# Replacements in a minibinder against a Tylenchina DB domain protein

The target is the domain of unknown function DB domain-containing protein from Tylenchina.

Target sequence: MNIKRYFTVISLFLFVLNIKQVFGQHQLFPLFLQPPEPQFQSLPQKQPNGHTPNEKLKMCCATLNEADADCKNRFCDFSALSSNNVLFFLSTCNGRGPTVGQMWDCASTRADHSGCCSALGVQSGCMTYCETTNGVPTDYFRYLFCLHDFNKIRECFMYHLIDQPNLKGEL

Starting binder sequence: SNMTREEQAAELKRLLEQILAIQLDQFEVKELEPIAAGVSPAILAELQEEYAELEAEYDVVEAKVIKLEAEMRQ

Computed backbone of the complex, before any changes:
Amino acid sequence: MNIKRYFTVISLFLFVLNIKQVFGQHQLFPLFLQPPEPQFQSLPQKQPNGHTPNEKLKMCCATLNEADADCKNRFCDFSALSSNNVLFFLSTCNGRGPTVGQMWDCASTRADHSGCCSALGVQSGCMTYCETTNGVPTDYFRYLFCLHDFNKIRECFMYHLIDQPNLKGEL
Amino acid sequence: SNMTREEQAAELKRLLEQILAIQLDQFEVKELEPIAAGVSPAILAELQEEYAELEAEYDVVEAKVIKLEAEMRQ
Repeated sequence: MNIKRYFTVISLFLFVLNIKQVFGQHQLFPLFLQPPEPQFQSLPQKQPNGHTPNEKLKMCCATLNEADADCKNRFCDFSALSSNNVLFFLSTCNGRGPTVGQMWDCASTRADHSGCCSALGVQSGCMTYCETTNGVPTDYFRYLFCLHDFNKIRECFMYHLIDQPNLKGEL
Repeated sequence: SNMTREEQAAELKRLLEQILAIQLDQFEVKELEPIAAGVSPAILAELQEEYAELEAEYDVVEAKVIKLEAEMRQ
């Protein structure tokens, strides 16, 4: 946090507290007026006769003959595509032909995840990574702030693949 | 320029981390502006100036990302 902004935040906080003291006790944001946040269980359960979401991702990636083999081996795994690791993925694999775009298509299945993402509270500026029927933005550096919501988006990708085929039709 | 592929990837990661830091700061400023507007025009003006500074910093780093990515594709 910038030091100017730190003092600005403190000043606004103290001012709002002083208003509360003058006009009585009141919450700055009454959470009890908000509906409960819906919970999605992150349960990539194996279907009785189908593959897990992670298996479906790996199977889709295996069809990517133009994508870099090292990148597929390292990052075609939903545990490797996390908020803590995605910058490493982008910086390592960007510039290796169609690798990043093709791997992202396998992860998202090019499906519309807008409903799931909205339910998990993905911010509106990041919904372009949820509605993926036409792919995701190629100017990815404009959207790095979406790392805050990245694990929610990933959960929606995995949730979709529990009972849906991957991009290549594999169940 | 004279960077290996590994050095280019490391530099790109560093620049992306800078962009992320700027974007998070921009996000925070935009969350504070409506609050400041209800409290003090002077505080709001300081936030707006800070946002403009962040935009200038973003433009500088973005240009470096675009240049580095072009070099990596050669």

All structures and binding effects described here are computed predictions, not experimental measurements.

1. The first variant makes two replacements in the binder, Glu28Lys+Glu62Asp. Glu28, on helix 1, forms a salt bridge with target Arg5, while Glu62, on helix 2, pairs with target Arg142 and lies against Phe141. Predicted affinity is far lower than for the starting design, which remains the incumbent. No reliable binding mode emerges. Charge reversal and the shorter reach of aspartate are both plausible causes, but cannot be separated.

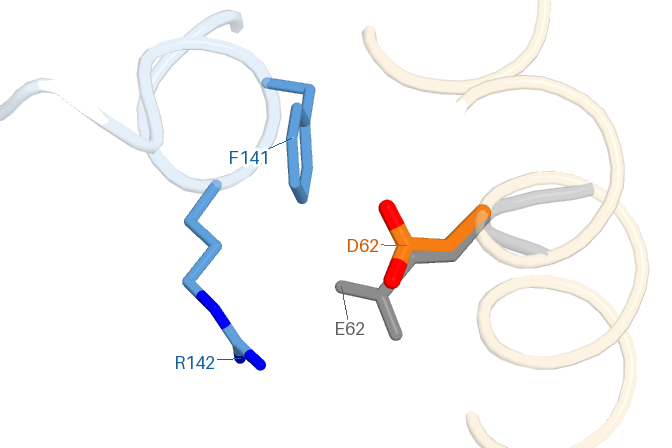
Glu62Asp, overlaid on the incumbent's pose, with the old side chain gray, the new one orange, and target Phe141 and Arg142 blue. These views use one predicted model apiece and draw its polar contacts as dashes; a bond that most other predictions lack is treated as absent in the text.

2. Gln23Met changes a helix 1 residue that hydrogen-bonds to the target backbone at Phe141, Arg142, Leu144 and Phe145. The replacement is predicted to be severely damaging, and the binder cannot be placed with confidence. Methionine has similar length but no amide, so it probably leaves those backbone groups without a partner.

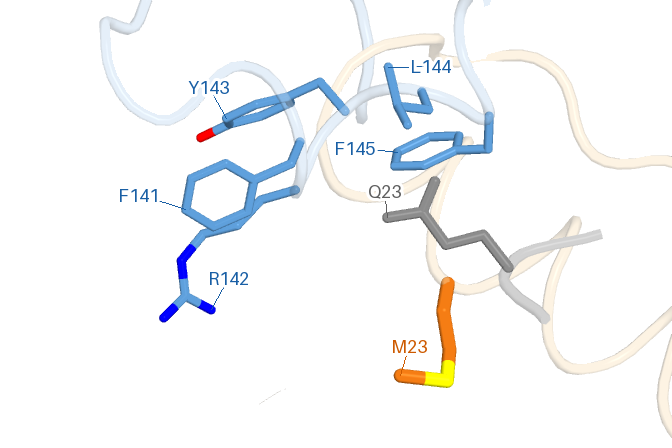
Gln23Met, overlaid on the incumbent's pose, with target residues Phe141 through Phe145.

3. Glu62Arg alters only the binder's partner for target Arg142 and Phe141. It is computed to be highly unfavorable. There is no dependable complex to inspect, but the change presumably turns a salt bridge into repulsion between arginines.

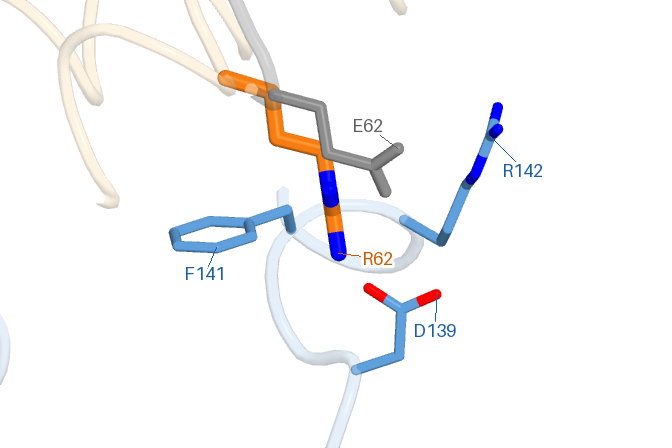
Glu62Arg with target Asp139, Phe141 and Arg142.

4. Leu54Ser replaces a helix 2 leucine that only grazes target Arg5. This is expected to hurt, and the binder's placement becomes uncertain. So marginal a contact explains little; the leucine may instead support the packing between the binder's helices.

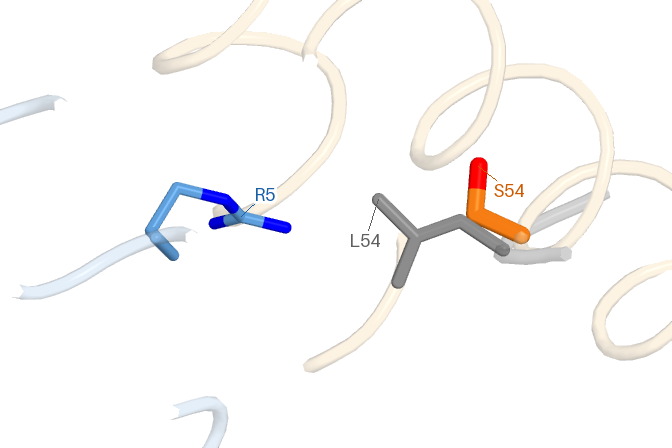
Leu54Ser beside target Arg5.

5. Glu69Ser falls late in helix 2, where the glutamate hydrogen-bonds to target Asn94 and Tyr140 and rests against the tyrosine. Predicted affinity is much lower, with no well-defined complex. Serine can form hydrogen bonds, but it is uncharged and may be too short to reach these partners.

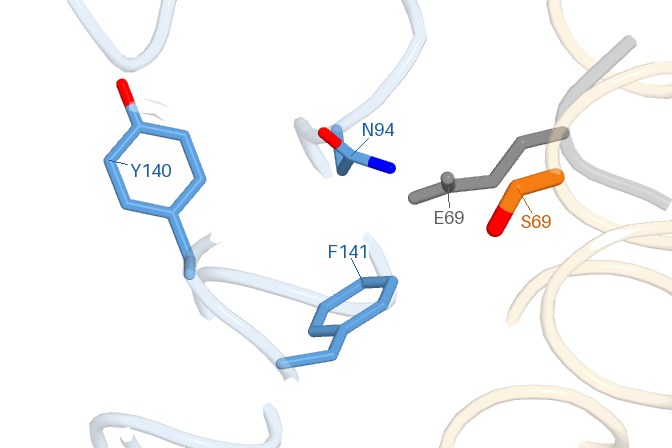
Glu69Ser with target Asn94, Tyr140 and Phe141.

6. Ala9Gly removes a helix 1 methyl group that brushes target Ser91 and Thr92. The change is predicted to be very damaging, and no trustworthy pose results. Those light contacts hardly account for it, though the flexibility of glycine could destabilize the helix.

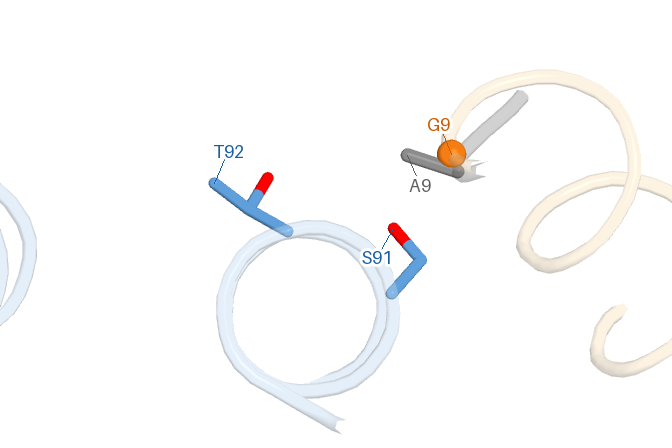
Ala9Gly near target Ser91 and Thr92.

7. Asp25Pro+Glu53Ala removes two acids from the binder. Asp25 makes a salt bridge with target Arg5, whereas Glu53 only just reaches target Lys4. The pair is expected to hurt badly, and the binding geometry is unresolved. A lost ion pair and a proline within helix 1 are likely liabilities, although Glu53Ala may contribute.

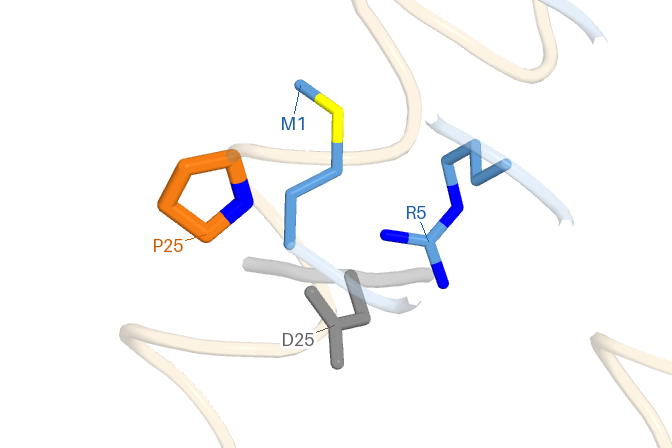
Asp25Pro, overlaid on the incumbent's pose, with target Met1 and Arg5.

8. Leu20Ile swaps isomers at a helix 1 position lying against target Leu144 and Leu147. It is computed to be strongly unfavorable, leaving no convincing bound arrangement. Hydrophobicity scarcely changes, so shape is the likelier issue: isoleucine branches closer to the backbone and may fit poorly here.

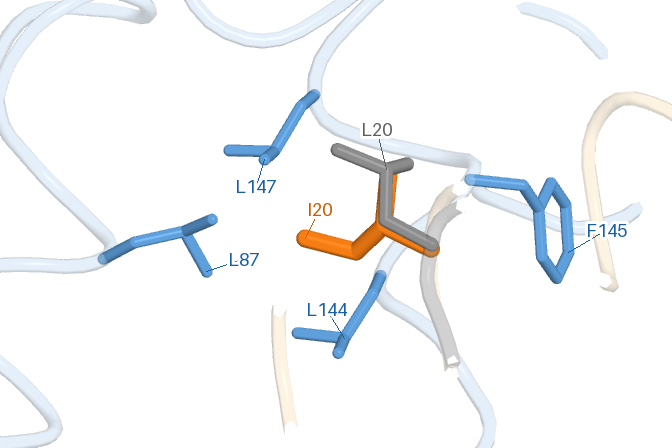
Leu20Ile, overlaid on the incumbent's pose, with target Leu87, Leu144, Phe145 and Leu147.

9. Asp25Gln+Ala36Leu neutralizes a binder partner of target Arg5 and enlarges an alanine that sits against target Leu12. Predicted affinity is far lower, and the model settles on no clear placement. Lost charge pairing, crowding around the new leucine, or both could be responsible.

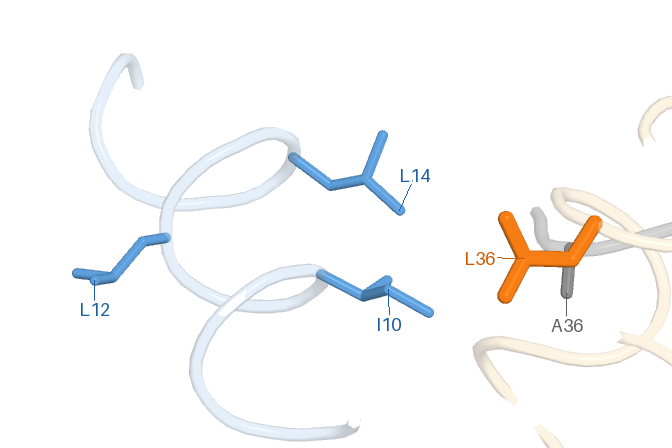
Ala36Leu with target Ile10, Leu12 and Leu14.

10. Phe27Ala+Arg73Leu changes two peripheral binder residues: Phe27 skims target Gln123, and Arg73 lightly touches target Gly95. The combination is predicted to be advantageous and becomes the incumbent. Ala27 has no persistent target contact, and Leu73 still only grazes Gly95. Elsewhere, binder Glu49 gains a salt bridge with target Lys4, while binder Leu20 loses contact with target Leu147. These shifts do not clearly explain the gain, and neither replacement can be credited alone.

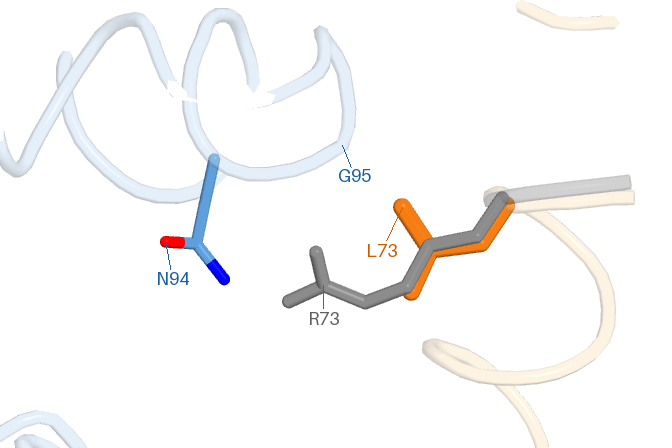
Arg73Leu beside target Asn94 and Gly95.

11. Ile19Val trims a helix 1 side chain nestled against target Phe141 and Leu144. Predicted affinity is lower than for the new incumbent. Valine keeps Leu144 but loses Phe141, while binder Leu32 picks up target Val9. The extra carbon of isoleucine seems necessary to reach the phenylalanine.

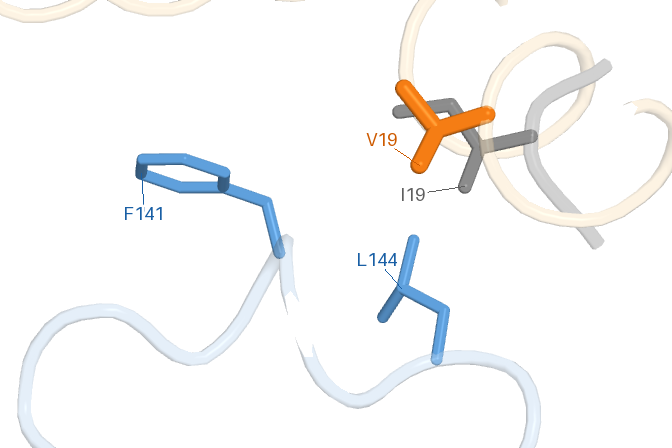
Ile19Val with target Phe141 and Leu144.

12. Glu69Tyr puts an aromatic ring where the binder's glutamate hydrogen-bonds to target Asn94 and Tyr140. This is expected to hurt greatly, and no credible pose is found. Together with the serine result, it suggests that a hydroxyl, on a small or a large side chain, is a poor substitute for the carboxylate.

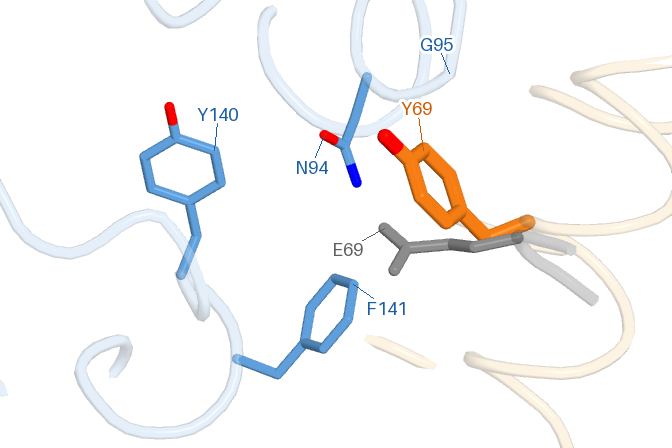
Glu69Tyr with target Asn94, Gly95, Tyr140 and Phe141.

13. Glu69Asp shortens the same partner of target Asn94 and Tyr140 by one methylene. The replacement is computed to be favorable and joins the incumbent. Aspartate keeps the hydrogen bonds to both residues, although close packing against Tyr140 is not seen in this comparison. It may present the same acidic group with less flexibility to lose on binding.

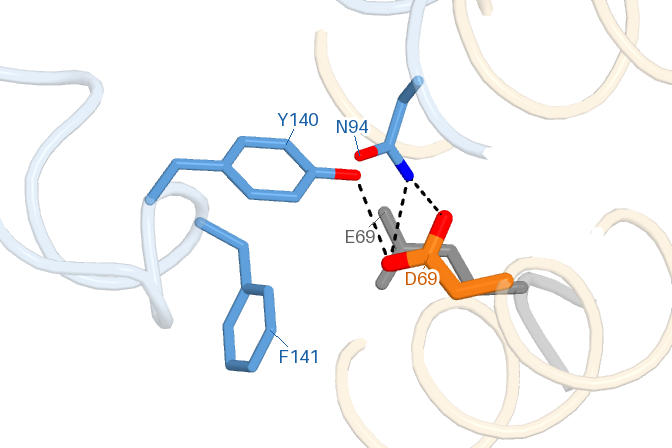
Glu69Asp with target Asn94, Tyr140 and Phe141.

14. Lys13Leu replaces a helix 1 lysine that lies across target Phe88 and Ser91. Predicted affinity is higher, so this replacement is carried forward too. Leucine retains those contacts and adds target Leu87, and the binder's own Arg5 gains a hydrogen bond to the backbone of target Gly95. This largely nonpolar patch probably suits a hydrocarbon side chain better than a charged one.

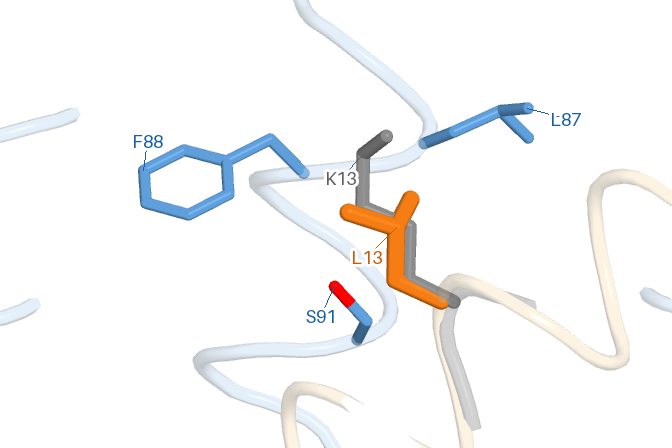
Lys13Leu with target Leu87, Phe88 and Ser91.

15. Leu16Tyr enlarges a helix 1 residue seated against target Tyr140 and Leu144. It is predicted to be highly damaging. The tyrosine touches target Leu90, Ser91, Phe141 and Leu144, but no longer Tyr140. Binder Arg5 trades its hydrogen bond to target Gly95 for contact with Arg96, and binder Leu32 and Ile35 lose target Val9 and Leu12, respectively. The bulkier ring appears to gain local contacts at the expense of the fit farther along the helix.

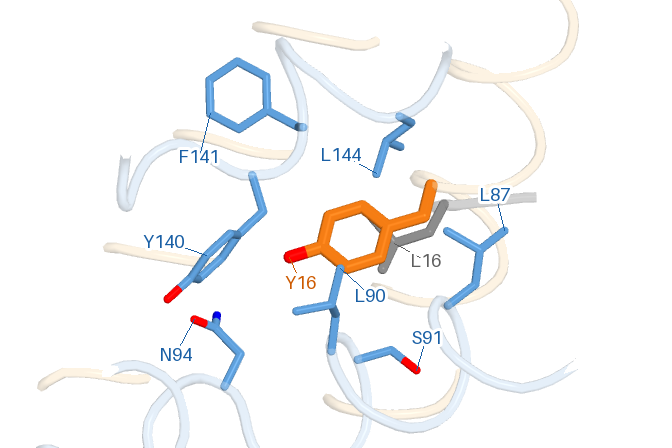
Leu16Tyr amid target Leu90, Ser91, Tyr140, Phe141 and Leu144.

16. Gln23Ile+Leu32Pro replaces the binder glutamine that bonds to the target backbone around Phe141 to Phe145, along with a leucine touching target Val9 and Leu12. The pair is computed to be very unfavorable. Ile23 contacts target Leu144 and Phe145 without hydrogen bonds, and Pro32 makes no lasting contact. The binder shifts: its Leu16 and Met72 meet target Leu87 and Asn94, respectively, but Asp25 loses its salt bridge with target Arg5, and neither Asp25 nor Glu28 still packs against that arginine. The missing amide and a proline-distorted helix could each contribute.

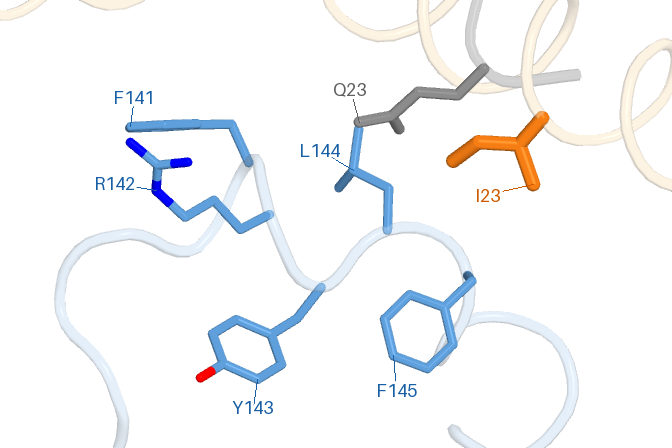
Gln23Ile with target residues Phe141 through Phe145.

17. Leu12Phe adds bulk at the binder's Leu12, which rests on target Ser91. Predicted affinity is much lower. The ring keeps Ser91 and extends to target Asn94 and Tyr140. However, binder Asp69 and Arg5 lose their hydrogen bonds to target Tyr140 and Gly95, respectively, and binder Ile66 comes away from target Phe141. The phenylalanine likely intrudes on a site that helix 2 already serves.

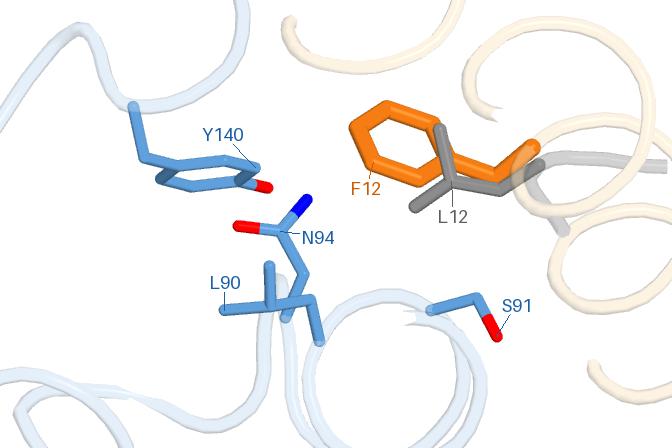
Leu12Phe with target Leu90, Ser91, Asn94 and Tyr140.

The best design overall is variant 14, which carries Lys13Leu+Phe27Ala+Glu69Asp+Arg73Leu. Its modelled interface is confident, and its predicted affinity is far higher than that of the starting design.

Final binder sequence: SNMTREEQAAELLRLLEQILAIQLDQAEVKELEPIAAGVSPAILAELQEEYAELEAEYDVVEAKVIKLDAEMLQ

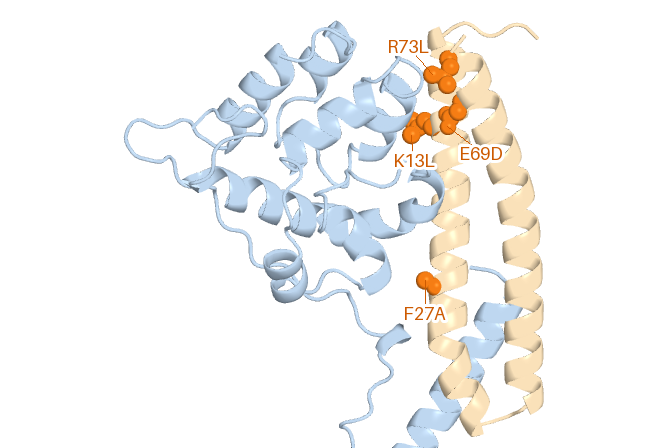
The final complex, with the target pale blue, the binder pale orange, and side chains that differ from the start as orange spheres.

For this target, the predictions favor a closely fitted aliphatic face on helix 1. That means leucine at binder positions 12, 13, 16 and 20 and isoleucine at 19, covering target Leu87, Phe88, Ser91, Tyr140, Phe141 and Leu144. Binder Leu32, Ile35, Val39, Ile43 and Leu47 cover the target helix from Thr8 to Phe15, though none is tested alone. Binder Ala27 and Leu73 are favored as a pair.

Among polar groups, the predictions favor glutamine at binder position 23 for the target backbone, glutamate at 62 for target Arg142, and an acid at 69, preferably aspartate, for target Asn94 and Tyr140. Binder Asp25, Glu28 and Glu50 surround target Arg5 and seem worth keeping, although their individual contributions are not isolated. The changes to avoid, on these predictions, are removing or reversing those polar pairings, placing aromatic rings at binder positions 12 or 16, trimming 19, altering the branching at 20, and introducing glycine at 9, serine at 54 or, probably, proline within helix 1.